User: The target is an HTH (helix-turn-helix) domain-containing protein, or one domain of it. Where does this minibinder sit on it?

Target: MKTQNDLLGVLSRHIGRERAAGAAALARELGIDTRQLRKLVSELRLEGIAVCAHPRDGYYIAETVEELEETCQFLHARSMHALTLESRLRKIPLSDLIGQLHLRT

Starting binder: DLELARELNRLINRAFRRFDRAEEAYAARAKQGEPDEDVERLLANMLFGIQEADNLLWYYFPEEMAEIEESGEGEEEAEEEEEEEEQ

Predicted structure:
């Protein structure tokens, strides 16, 4: 069984968008299908590894702040949408809801 | 709830396969022509959504999904053939 560390080893040769590799190629190298590959990508991201994906270029590890920021902005927007819905249901300002989350850390 | 997990697993597999075809077609078109950042953002959002659904399926049905992985590969291919026949 391949793990996220096996994928990280392969991705160490794909740092920066210009060295991105497609999902099919990475899956083939690991001997897994693309669904499992994408599950391993998700696990690496949860560990804090900056795995980026681009529909045209494939998968890579972020080399620049811009590459990392694009991925983070994408995730931020999705999270903020959910928090906005929660703030509306609770009838509190979004800033207050975010402040409560910050204090828990 | 093995039968429910099987139905959801088939749905997710179909979504990944169709997404892979769409992304591949876009990538080929973008290499020959002009890339479209709005389409790229849409594709990224769709993939993330499919992946999150897959993660939730494993989270709620871990034992069923382990059993399906051990036994279930042929069912997905049969369903895809059935759908293509309708076209």
């Amino acid at each position: 069984m391949k793990t996220q560390n096996d994928l990280l080893g392969v991705l160490s040769r794909h740092i920066g968008r210009e060295r991105a590799a497609g999902a099919a190629a990475l899956a083939r190298e690991l001997g897994i299908d693309t669904r499992q590959l994408r599950k391993l990508v998700s696990e690496l991201r949860l560990e804090g590894i900056a795995v980026c994906a681009h529909p045209r270029d494939g998968y890579y590890i972020a080399e620049t702040v811009e590459e990392l920021e694009e991925t983070c902005q994408f995730l931020h927007a999705r999270s903020m949408h959910a928090l906005t819905l929660e703030s509306r249901l609770r009838k509190i300002p979004l800033s207050d809801l975010i402040g409560q989350l910050h204090l828990r850390t | 709830d093995l039968e429910l997990a099987r139905e959801l697993n088939r749905l997710i597999n179909r979504a990944f396969r169709r997404f892979d075809r769409a992304e591949e077609a876009y990538a080929a078109r973008a290499k020959q022509g002009e890339p479209d950042e709005d389409v790229e953002r849409l594709l990224a959002n769709m993939l993330f959504g499919i992946q999150e659904a897959d993660n939730l399926l494993w989270y709620y049905f871990p034992e069923e999904m382990a059993e399906i992985e051990e036994s279930g590969e042929g069912e997905e291919e049969a369903e895809e053939e059935e759908e293509e026949e309708e076209q």

Advisor: Two binder helices cover a positively charged site that includes target R35, R38, R56 and R78, with nonpolar surface at P55, F74 and L75. All structures and binding effects here are computed estimates that only experiments could confirm.

User: What does the binder edit E23W do?

Advisor: It is predicted to diminish binding. In helix 1, E23 forms a salt bridge with target R38 and rests against P55. Tryptophan contacts target H54 and P55 and hydrogen-bonds to the P55 backbone, which apparently cannot replace the charge pair. The starting design remains the current lead.

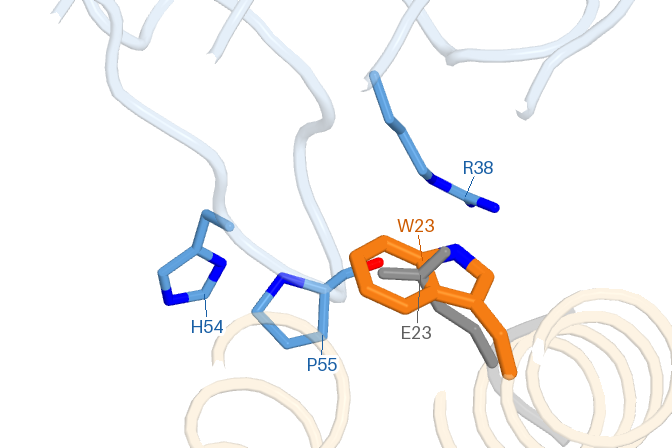
E23W beside target R38, H54 and P55, with the old side chain gray, the new one orange and target residues blue. Here and below, any dashes link polar atoms that lie close in one sampled model; some don't hold up in repeat predictions, and the text doesn't count them.

User: What about A44M?

Advisor: This edit is predicted to boost binding and joins the current lead. In helix 2, alanine touches only target F74, whereas methionine also reaches P55, probably filling the nonpolar space between them.

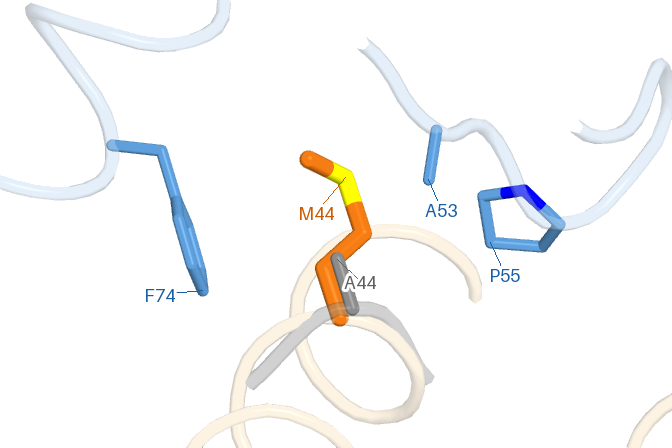
A44M with target A53, P55 and F74.

User: How does I12Q+E23H+A30Q fare?

Advisor: Predicted binding diminishes sharply, so the mutant is dropped. In helix 1, I12 lies against target R35, E23 pairs with R38, and A30 grazes R56. The mutant cannot be placed reliably, so its contacts are unknown and no single edit can be blamed.

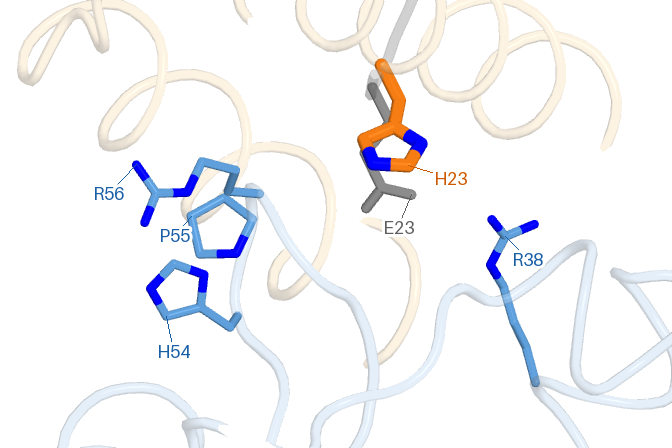
E23H with target R38, H54, P55 and R56.

User: And N9W+F48Y+E52V?

Advisor: Together they are expected to diminish binding, and are discarded. In helix 1, W9 keeps a backbone hydrogen bond with target R35 but trades the side-chain one for packing. In helix 2, Y48 retains phenylalanine's contacts with target F74, L75 and R78, while V52 gives up a salt bridge to R78. The lost polar contacts may be responsible.

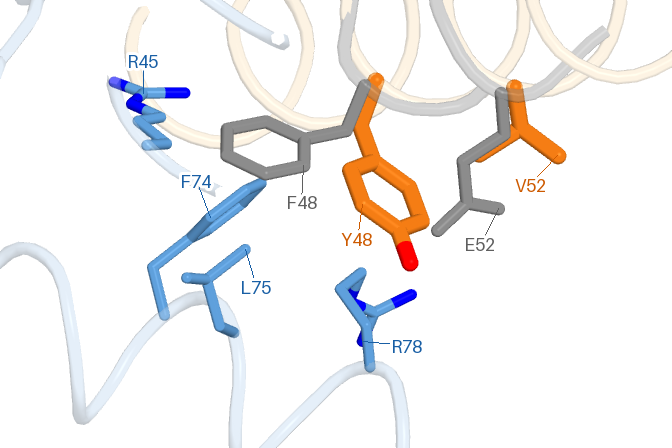
F48Y+E52V near target F74, L75 and R78.

User: What happens with D20Y+L47D+F48Y?

Advisor: Modelled binding diminishes, so the current lead stands. In helix 1, D20 hydrogen-bonds to target T34 and pairs with R38, whereas tyrosine merely brushes A24. Binder D47 replaces packing against target R38 with a salt bridge, binder F19 loses contact with that arginine, and Y48 keeps the same partners. The new charge pair may not repay those losses.

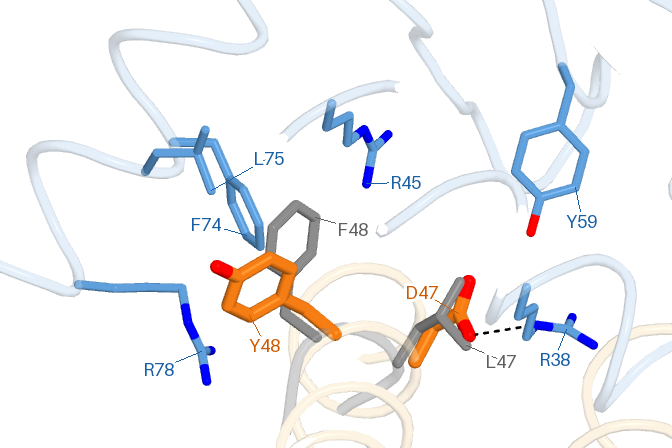
L47D+F48Y near target R38, F74, L75 and R78.

User: What does E52D do?

Advisor: It leaves predicted binding about the same, and E52 stays. The shorter aspartate still forms a salt bridge with target R78, suggesting that either acid serves.

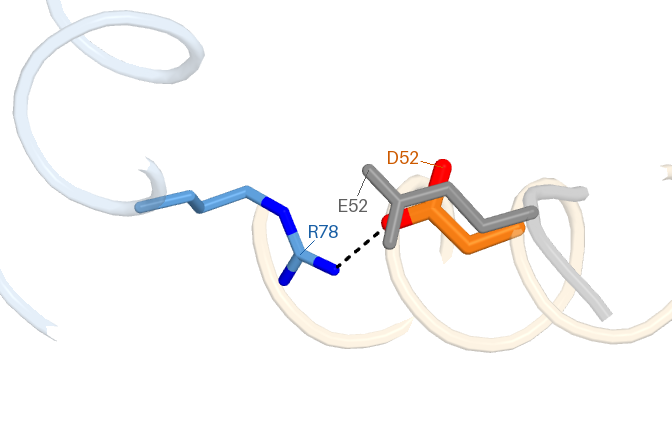
E52D beside target R78.

User: How about M44F+F48P+G49T?

Advisor: This mutant is predicted to diminish binding greatly and is set aside. F44 adds contact with target H54, and T49 hydrogen-bonds to target R78, which glycine only skims. However, P48 loses target L75, and binder E40 loses its salt bridge to target R56. Proline may distort helix 2, though its effect is not isolated.

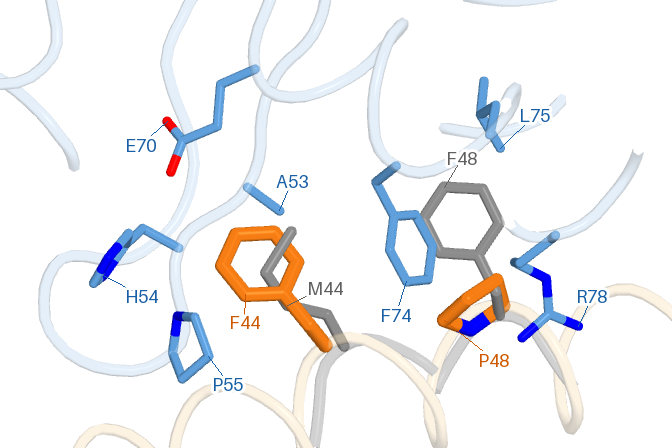
M44F+F48P near target H54, P55, F74, L75 and R78.

User: And N45T+F48K+D54L?

Advisor: Computed binding diminishes steeply, so none of these carries forward. In the current lead's helix 2, N45 and F48 engage target F74 and R78, while D54 pairs with target R35. No dependable arrangement emerges for the mutant. Removing an acid and adding lysine plausibly suits this positive surface poorly.

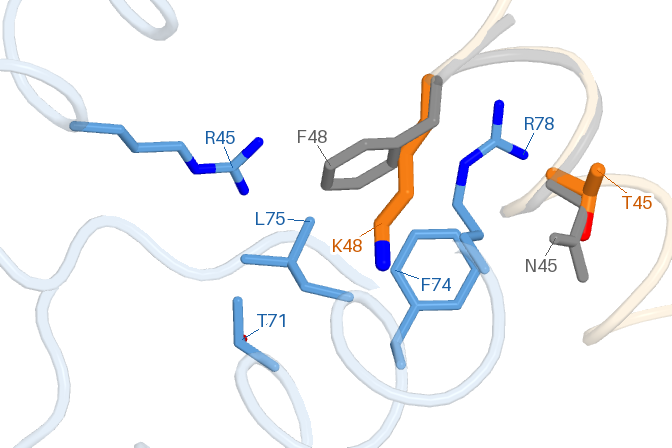
N45T+F48K, overlaid on the current lead's pose, near target F74, L75 and R78.

User: What about N45E?

Advisor: It is predicted to diminish binding, so N45 stays. Glutamate still touches target F74 but loses asparagine's hydrogen bonds to R78. Binder E40, Q51 and N55 also lose interactions with target R56, R38 and S42, respectively. Hydrogen-bond geometry seems to matter more here than complementary charge.

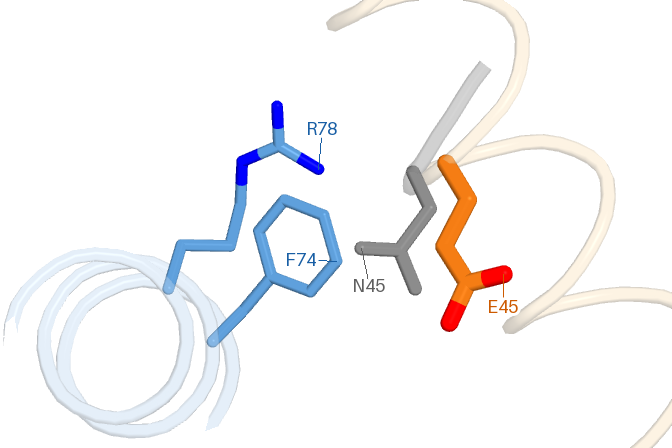
N45E with target F74 and R78.

User: How does F16Y+M65Q+G74N compare?

Advisor: Expected binding is essentially unchanged, and the current lead stays. Either ring at binder position 16 lies against target R35 and R38. Position 65 in helix 3 still grazes target R35, as N74 in helix 4 now does. Binder Q51 gains a hydrogen bond to target S42, perhaps offsetting packing lost by binder N13 and F19.

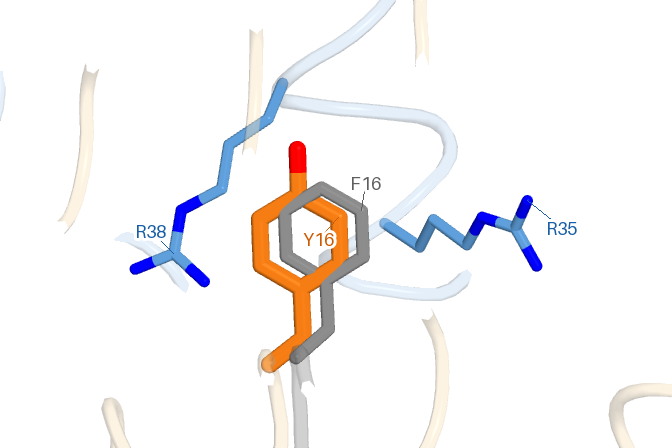
F16Y with target R35 and R38.

User: And W58Y?

Advisor: Predicted binding holds level, so W58 remains. Both aromatic side chains rest against target K39 from helix 2, so the smaller ring appears sufficient.

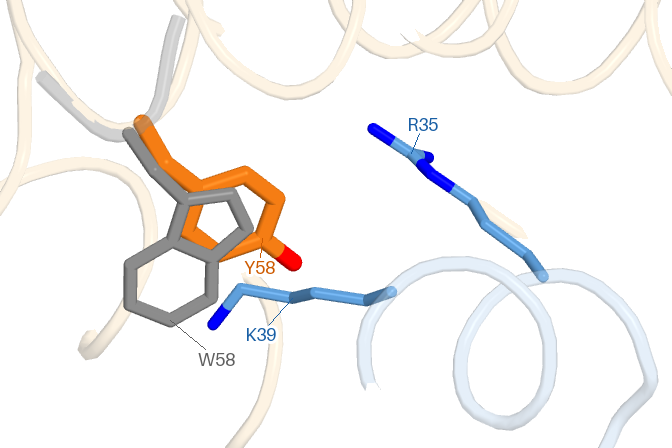
W58Y near target R35 and K39.

User: What does Q51M do?

Advisor: Methionine here is predicted to boost binding, and the current lead takes it on. Both residues contact target R38 from helix 2, while binder F19 loses its contact with that arginine. Methionine may better suit the arginine's hydrocarbon stem, but the contacts alone do not explain the gain.

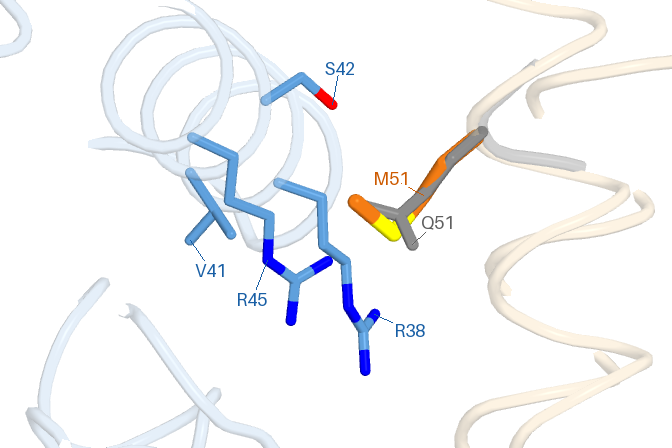
Q51M among target R38, V41, S42 and R45.

User: How about Q32R?

Advisor: No real change in binding is predicted, and Q32 stays. Neither side chain at this helix 1 position makes lasting contact with the target.

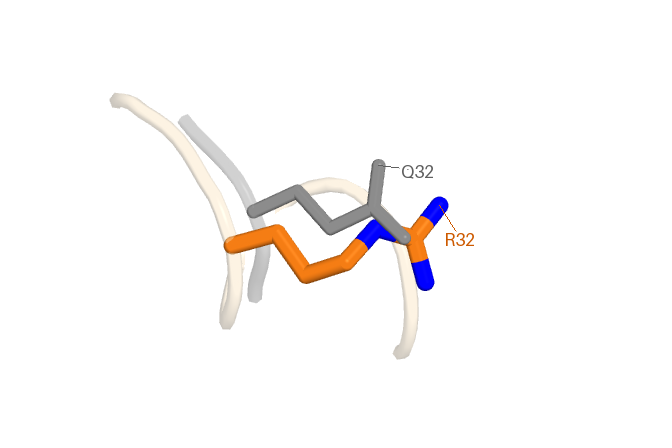
Q32R, with no target residue close enough to draw.

User: What happens with P35E+D38R+E83A?

Advisor: The combination is predicted to boost binding, and all three edits enter the current lead. In the binder's loop, E35 replaces proline's packing against target R56 with a salt bridge. Binder A27 gains contact with that arginine, while binder E40 loses its packing and salt bridge there. Binder positions 38 (helix 2) and 83 (helix 4) have no persistent target contact before or after. The new charge pair is a plausible cause, but is not tested alone.

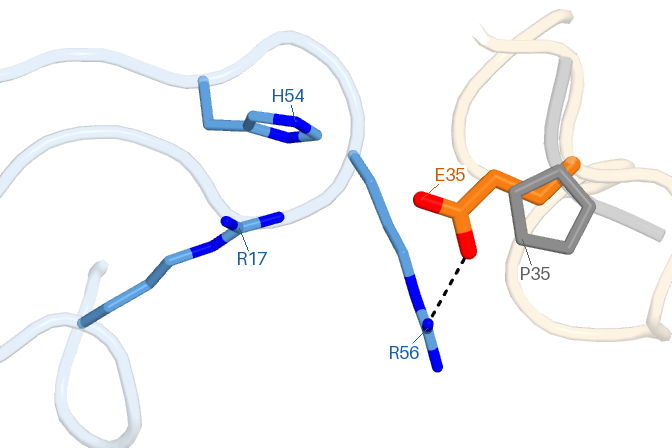
P35E with target R17, H54 and R56.

User: And N13G+F16Y+F48A?

Advisor: Modelled binding stays about level, and the mutant is not adopted. In helix 1, G13 only brushes target R35, losing asparagine's hydrogen bond, while Y16 preserves the ring's contacts. A48 still touches target F74 and R78 but loses L75. The contacts do not explain why these losses are tolerated.

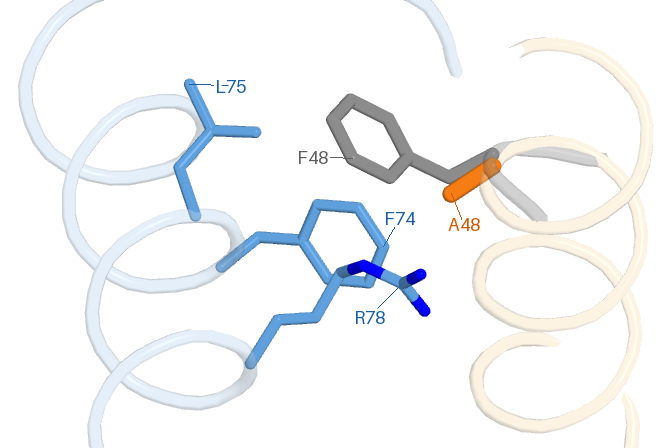
F48A with target F74, L75 and R78.

User: What about F16Y alone?

Advisor: It makes little difference to predicted binding, so F16 stays. Both rings lie against target R35 and R38, and the hydroxyl seems to add nothing.

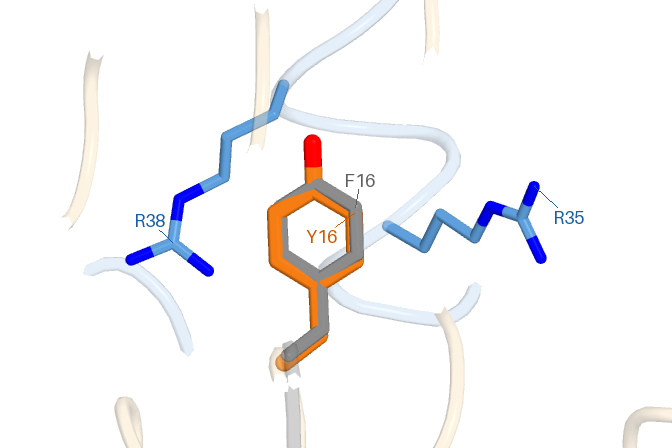
F16Y beside target R35 and R38.

User: Which design is best overall?

Advisor: The one carrying P35E+D38R+A44M+Q51M+E83A. Together these edits are predicted to boost binding greatly over the start, with a confidently modelled interface.

Final binder: DLELARELNRLINRAFRRFDRAEEAYAARAKQGEEDERVERLLMNMLFGIMEADNLLWYYFPEEMAEIEESGEGEEEAEEEEAEEEQ

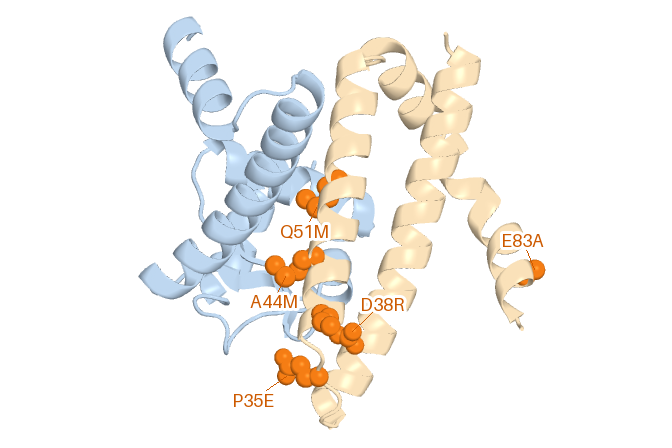
The whole final complex, with the target pale blue, the binder pale orange and side chains that differ from the start as orange spheres.

User: What does this target want from a binder?

Advisor: The predictions favor well-placed acids facing its arginines: binder D20 and E23 at target R38, D54 at target R35, E35 at target R56, and either acid at position 52 for target R78. Among these, only E23 has its value shown by a single edit. Binder position 45 favors hydrogen-bonding asparagine over glutamate, so extra negative charge is not always useful.

They also favor flexible nonpolar packing, with binder M44 against target P55 and F74, and M51 against target R38. Binder positions 16 and 58 accept either aromatic tried. Binder F48 covers target F74, L75 and R78, although alanine is tolerated there in one combination.

Avoid E23W and N45E. Be wary of proline or lysine at binder position 48 and of removing the other interface acids, though that evidence comes only from combined edits.